The target is structural protein P5, a bacterial protein, and the sequence used here may be just one domain of it.

Target sequence: MDRMPRGIRNNNPGNIRHGEDWKGLAEDQPDDAFCTFVDPQYGIRAMGRVLLNYQRRHGINTVEGIVNRWAPPVENDTGAYVAHVAQRLGVNAEEPIVVTEHLEDLVTALIVHENGVNPYDVEVIMEGCQMARV

The binder is a 119-residue nanobody.

Starting sequence: QVKLEESGGGLVQAGRSLRLSCAASEHLSSFYAMGWFRQAPGKERESVAVIYIGSGSTSYADSVKGRFTISRDNAKKTLYLQMNSLKPEDTAVYYCAALYPKSLDWNSWGQGTQVTVSS

Co-folded model of the target and the binder:
Amino acid sequence: MDRMPRGIRNNNPGNIRHGEDWKGLAEDQPDDAFCTFVDPQYGIRAMGRVLLNYQRRHGINTVEGIVNRWAPPVENDTGAYVAHVAQRLGVNAEEPIVVTEHLEDLVTALIVHENGVNPYDVEVIMEGCQMARV
Amino acid sequence: QVKLEESGGGLVQAGRSLRLSCAASEHLSSFYAMGWFRQAPGKERESVAVIYIGSGSTSYADSVKGRFTISRDNAKKTLYLQMNSLKPEDTAVYYCAALYPKSLDWNSWGQGTQVTVSS
């Protein structure tokens, strides 16, 4: 395939679906299922908002819990996903974490898993995550 | 965007049963959870029953526990609410809702179906 991954093409590396009035949505929405953002920083911000919301509203604060919510086993190999994310973060999958302290690493791991690649400079990741924190 | 369409509402005498259905336009495995909510006139919408699609776990509002049962049929892309021993206080518009894994909150809703329970 000679096209970019869908999430990268949409500036939506988390493949966030339509339904919420996200900051930074593009005026044109060419993908019927998934949002298109004006810049990747806004798509990354949306990922960060979702991850922070898991802890803040639902008390979910382990890699295992986060990944099971993000990519449930019905359509995913969630066990392998959990192991990959835990390894990248350097934590045990069942160990409580403070999500905002790991946000960039979480987002990066999810981008790689969702898209097969992380095309973004660390500055873009940091900017998007900082936007999610505020 | 998923389309959700409720059916099965109506006028029913207290003590009787109804079964609500919710047809989804996509496979239920796309969702983290689905649920039934209701809103009576002048009241806020409240959660009635939730099913977590992956685990099959369910939860119920205290006011319906033991009387209502949530279930689904994956092949038919349909969510159900079996409502037994209906009471006048169950009178409300009932909404089907879906929660995607990566959403902040319940953001996919049906149009609602009226349930009216007469004494």

The site combines target helices, which carry V50, N53, Y54, R57, R69, W70 and E114, with loops that include G14 to E20, W22, P72, V74 and E75. The nanobody meets it through CDR1 and CDR3, and its residues are numbered sequentially, not by an antibody scheme.

All structures and binding effects here are computed by a model, not measured. Each mutant is made from the running best, initially the starting design, and compared with it.

## S103D

Problem: The binder's S103, in CDR3, only grazes the target's N53 and R69. What does an acid do here?

Solution: S103D is predicted to leave binding about the same. Aspartate stays just as peripheral and forms no salt bridge, although the binder's P101 gains a backbone hydrogen bond to R69. Serine stays.

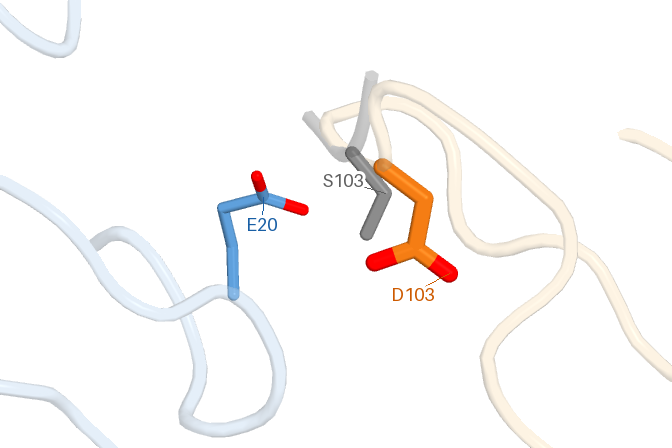
S103D near the target's E20, with the old side chain gray, the new one orange and target residues blue. The close-ups each come from a single predicted structure, whose polar contacts are dashed; some don't hold up in repeat predictions, and the text doesn't count them.

## Y100W

Problem: In CDR3, Y100 lies against the target's R17. Does tryptophan's larger ring matter?

Solution: Y100W is level by the score and is not kept. It rests on the same arginine, and the extra surface finds no new partner.

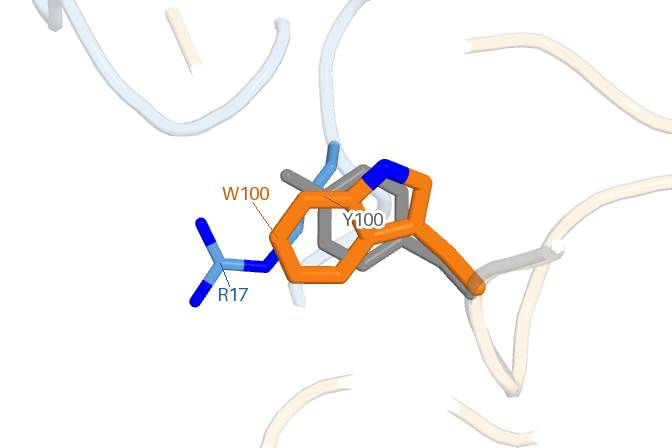
Y100W beside the target's R17.

## S30G

Problem: The binder's S30, in CDR1, brushes the target's R17 and E75. What if its side chain goes?

Solution: S30G is computed to be neutral and is set aside. Glycine barely reaches E75, and the binder's D105 loses its salt bridge to the target's R57. Neither serine nor bridge seems essential.

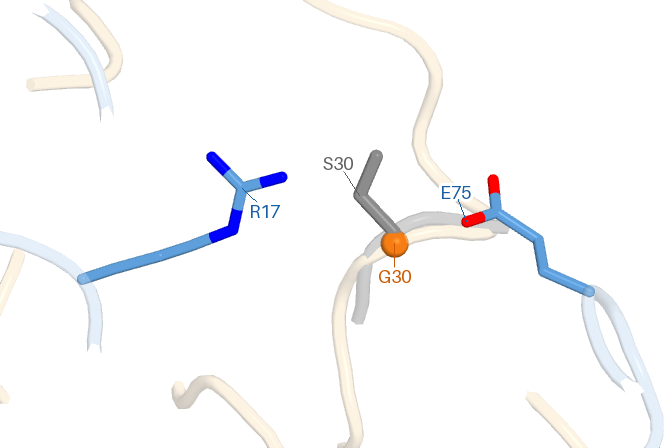
S30G with the target's R17 and E75.

## Y32I

Problem: The CDR1 residue Y32 leans on the target's R69. Can isoleucine do that job?

Solution: Y32I is predicted to impair binding severely and is dropped. The model cannot place this mutant reliably, so its contacts are unknown. A flat ring may support arginine in a way a branched chain cannot.

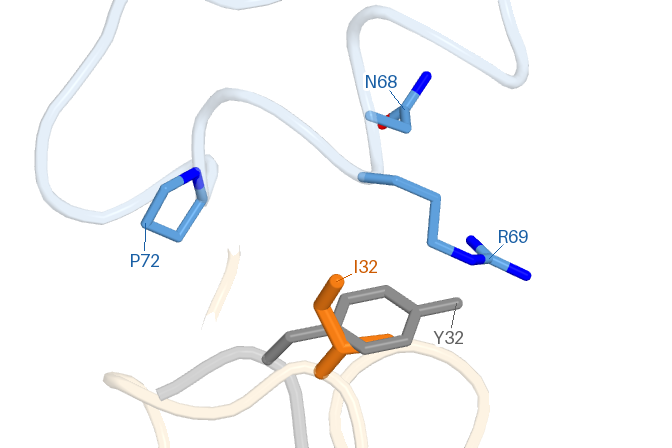
Y32I with the target's N68, R69 and P72.

## Y100R

Problem: What happens when the binder's Y100, resting on the target's R17, becomes an arginine itself?

Solution: Y100R is expected to bind about as well, so tyrosine remains. The new side chain still lies against R17 despite their like charges. Arginines can stack their flat ends, which may offset the repulsion.

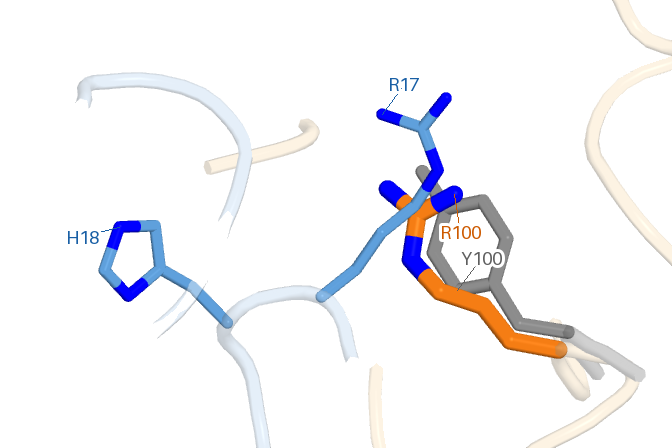
Y100R with the target's R17 and H18.

## L104P

Problem: L104, in CDR3, nestles among the target's E20, W22, V50 and N53, and its backbone hydrogen-bonds to N53. How does proline fare?

Solution: L104P is far inferior by the score and is discarded. No trustworthy binding mode emerges. Proline is shorter and constrains the backbone, so it probably disturbs both packing and loop shape.

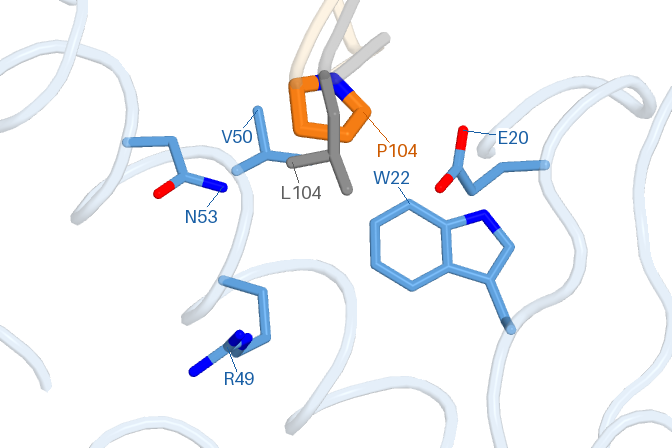
L104P with the target's E20, W22, R49, V50 and N53.

## L104F

Problem: Does the same pocket, where the binder's L104 meets the target's W22 and V50, accept phenylalanine?

Solution: L104F is expected to be a much weaker binder, and leucine stays. The placement is again too uncertain to read. Both replacements are nonpolar, which suggests that this pocket selects for shape as well as hydrophobicity.

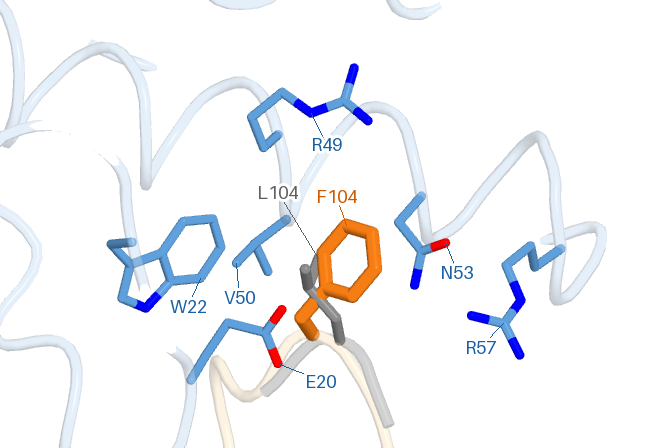
L104F with the target's E20, W22, R49, V50, N53 and R57.

## S30D

Problem: The binder's S30 sits at the fringe of the target's R17 and E75. What does a negative charge change?

Solution: S30D has little predicted effect and is not adopted. Aspartate skims R17 without forming a salt bridge, while the neighboring S29 stops packing against the target's V74.

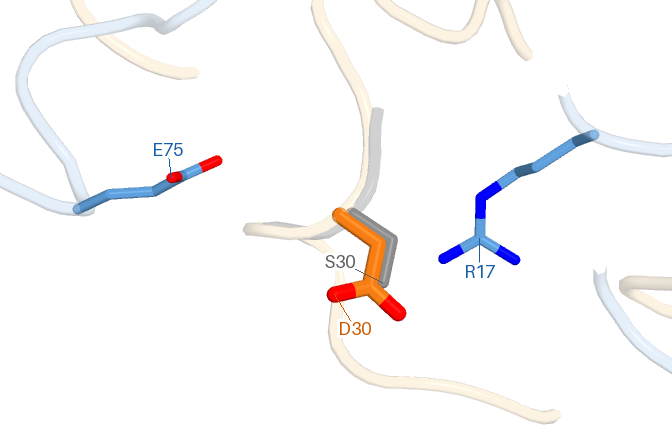
S30D with the target's R17 and E75.

## S29G

Problem: In CDR1, S29 contacts the target's V74 and E75 and hydrogen-bonds to the latter. How much does glycine alter things?

Solution: By the score, S29G is a tie, so serine remains. The hydrogen bond disappears and both contacts become faint. Water may satisfy E75 about as well as serine does.

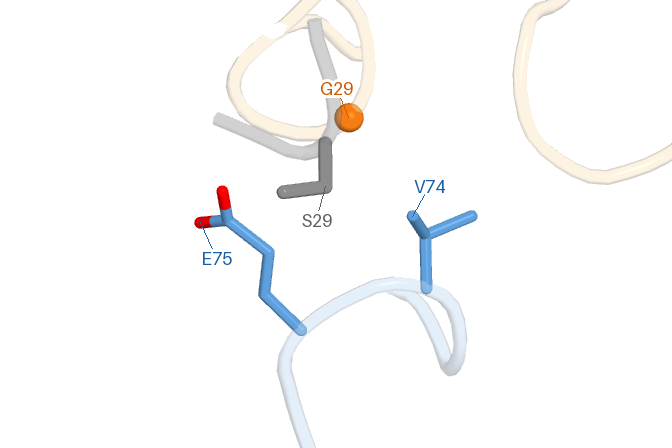
S29G with the target's V74 and E75.

## P101V

Problem: The CDR3 residue P101 sits against the target's P72 and makes a backbone hydrogen bond to Y54. Can valine substitute?

Solution: P101V is computed to be strongly unfavorable and is rejected. There is no dependable pose to inspect, but proline's rigid ring plausibly holds CDR3 in a shape that fits the site.

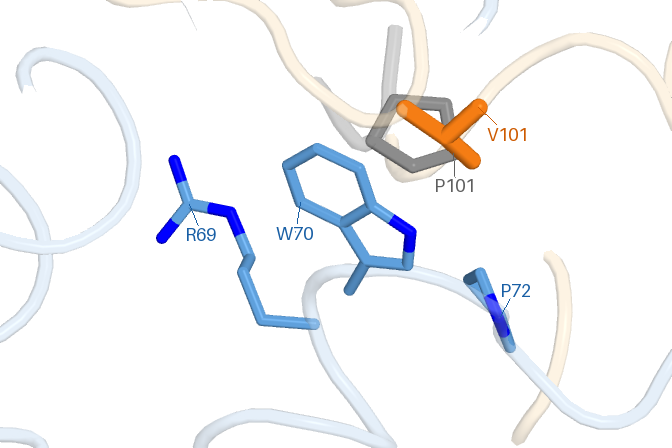
P101V with the target's R69, W70 and P72.

## S29R

Problem: The binder's S29 hydrogen-bonds to the target's acidic E75. What does arginine make of that neighbor?

Solution: Predicted binding hardly moves with S29R, and the running best stands. Arginine lies against the target's V74 and makes no salt bridge to E75. Opposite charges do not pair just because they are near.

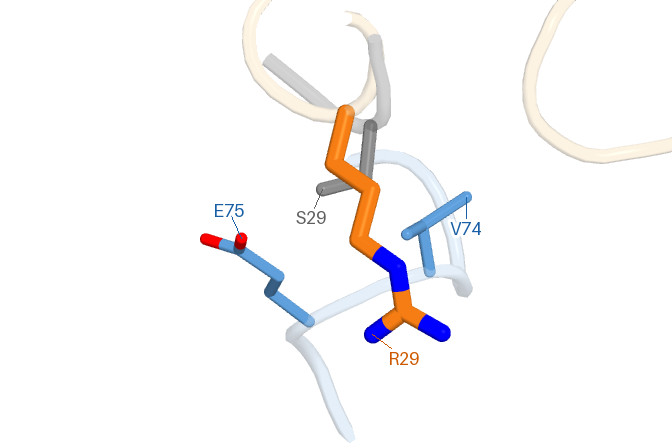
S29R with the target's V74 and E75.

## S30Q

Problem: The binder's S30 scarcely reaches the target's R17 and E75. Does the longer glutamine make a difference?

Solution: S30Q is computed to be neutral and is left behind. Glutamine only grazes R17, while the binder's Q1 picks up a contact with the target's H18. Position 30 looks too peripheral to matter much.

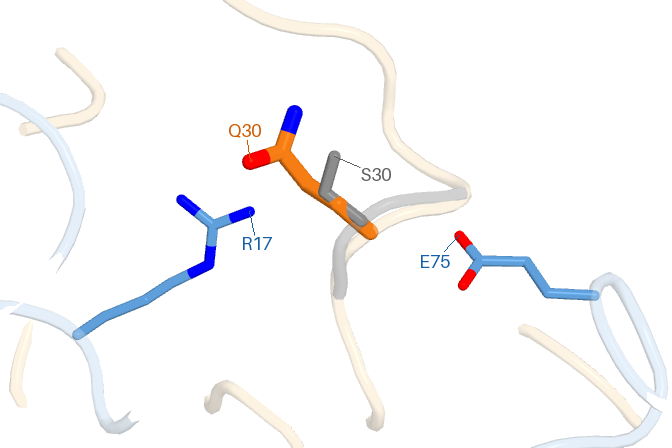
S30Q with the target's R17 and E75.

## Y100F

Problem: The binder's Y100 presents its ring to the target's R17. What follows from removing its hydroxyl?

Solution: Y100F is predicted to improve binding and becomes the running best. Phenylalanine still rests on R17, so the local contact does not explain the gain. Elsewhere, the framework's Q1 now meets the target's H18 and forms a backbone-to-backbone hydrogen bond with the target's D32, which may contribute.

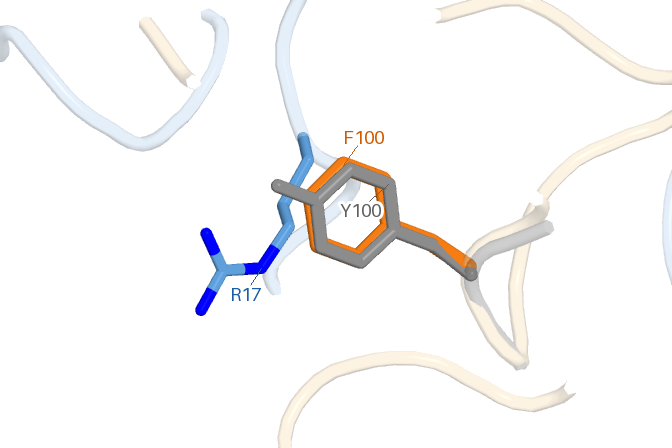
Y100F beside the target's R17.

## L104P with F100

Problem: With F100 in place, the binder's L104 fills the same pocket and makes backbone hydrogen bonds to the target's E20 and N53. How does proline fare now?

Solution: L104P is again computed to be highly unfavorable and is dropped. Proline retains only the contact with W22 and loses both hydrogen bonds, supporting the idea that leucine's shape and backbone both matter.

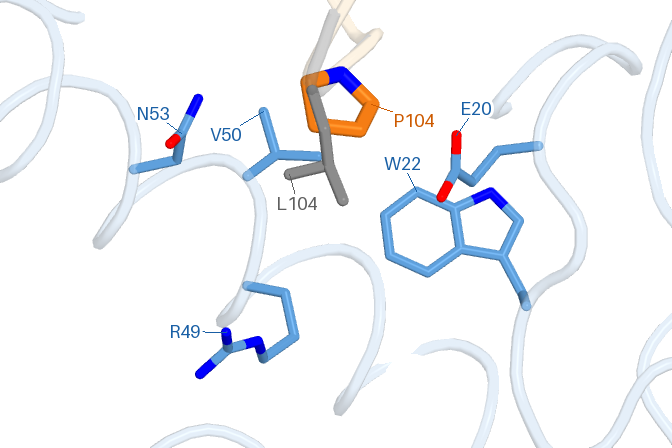
L104P with the target's E20, W22, R49, V50 and N53.

## Y32F

Problem: The binder's Y32 lies against the target's R69. What role does this hydroxyl play?

Solution: Y32F is on par by the score, so tyrosine stays. The ring keeps its contact, and the binder's N107 gains a hydrogen bond to the backbone of the target's H18. Alongside Y32I, this suggests that the ring is what counts.

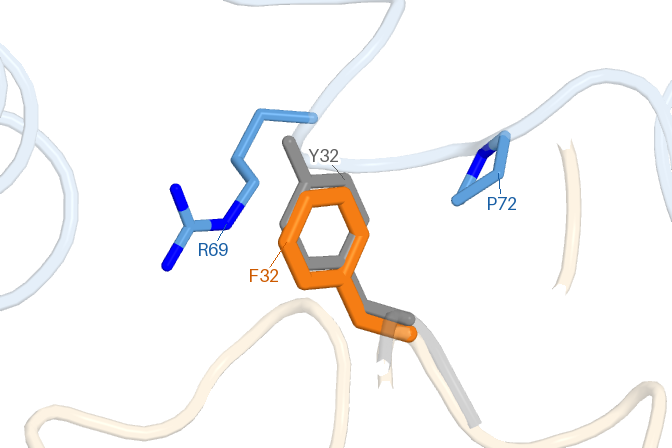
Y32F with the target's R69 and P72.

## F100E

Problem: The binder's F100 rests on the target's positively charged R17. How does glutamate compare?

Solution: F100E is expected to be a weaker binder and is not kept. Glutamate leaves R17 and makes a backbone hydrogen bond to the target's R69, which the binder's L99, P101 and S103 also engage. The binder's E26 loses its salt bridge to R17, and Q1 loses both its contacts. Position 100 seems to need a broad, flat group more than an opposite charge.

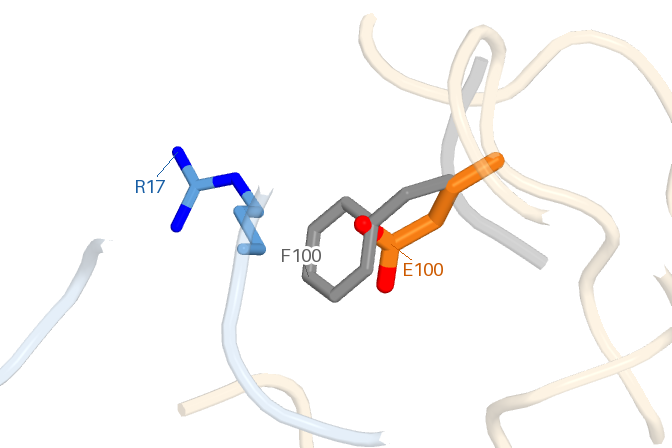
F100E beside the target's R17.

## K102R

Problem: In CDR3, K102 lies against the target's W70, hydrogen-bonds to the backbone of G14 and forms a salt bridge with E114. What changes with arginine?

Solution: K102R is superior by the score and becomes the running best. Arginine keeps those interactions, adds a hydrogen bond to W70's backbone and packs against the target's I16. The binder's L104 also gains a backbone hydrogen bond to the target's R57. Arginine's forked tip can likely serve more acceptors at once than lysine's amine.

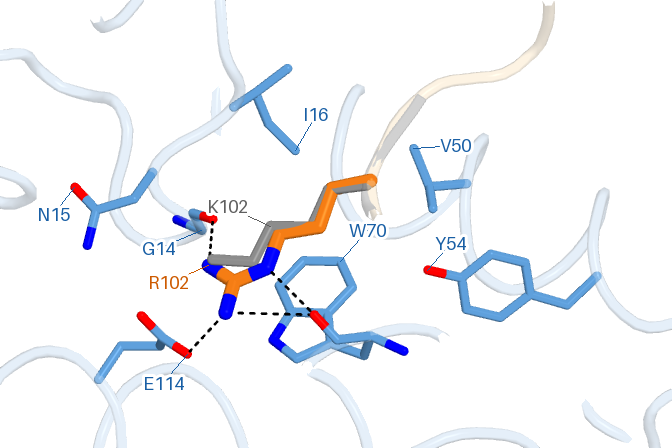
K102R with the target's G14, N15, I16, V50, Y54, W70 and E114.

## R102V

Problem: The binder's R102 has polar partners in the target's G14, W70 and E114, and also packs against I16 and W70. What does a nonpolar valine do?

Solution: R102V is predicted to impair binding greatly and is rejected. Valine contacts the target's I16, V50 and W70, and the binder's P101 also meets W70, but the salt bridge and both hydrogen bonds vanish. Packing alone apparently cannot replace them.

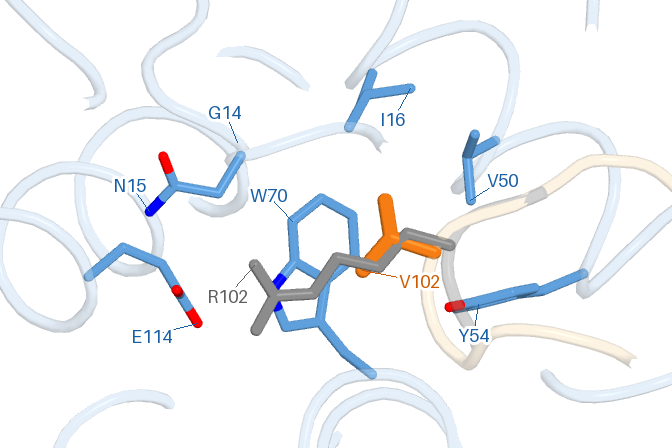
R102V with the target's G14, N15, I16, V50, Y54, W70 and E114.

## What the target wants

The best design overall carries Y100F and K102R. It is predicted to bind far better than the starting design, with moderate confidence in the modelled interface.

Final sequence: QVKLEESGGGLVQAGRSLRLSCAASEHLSSFYAMGWFRQAPGKERESVAVIYIGSGSTSYADSVKGRFTISRDNAKKTLYLQMNSLKPEDTAVYYCAALFPRSLDWNSWGQGTQVTVSS

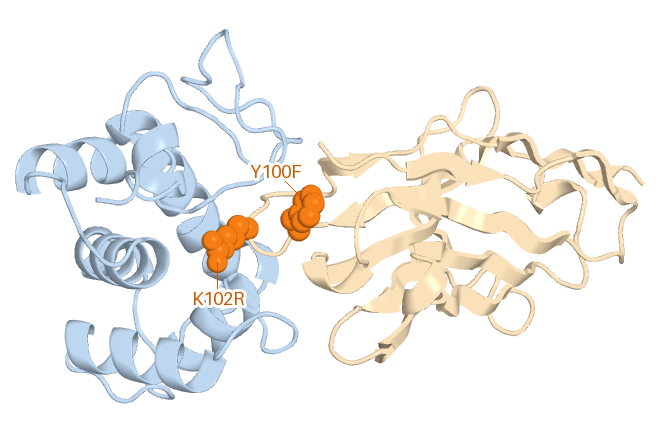
The final complex, with the target pale blue, the binder pale orange and the side chains that differ from the start as orange spheres.

The predictions favor an interface centered on CDR3. Binder position 102 wants a long, positive side chain, preferably arginine, to reach the target's E114 and the backbones of G14 and W70. Leucine at 104 suits the pocket around the target's W22, V50 and N53, and proline at 101 fits against P72. Phenylalanine does best at 100 against the target's R17, while in CDR1 either aromatic ring tried at 32 serves against R69.

Binder positions 29, 30 and 103 tolerate the mutations tried but gain nothing from them. The predictions argue against valine at 101 or 102, proline or phenylalanine at 104, isoleucine at 32, and glutamate at 100, even with an arginine next door.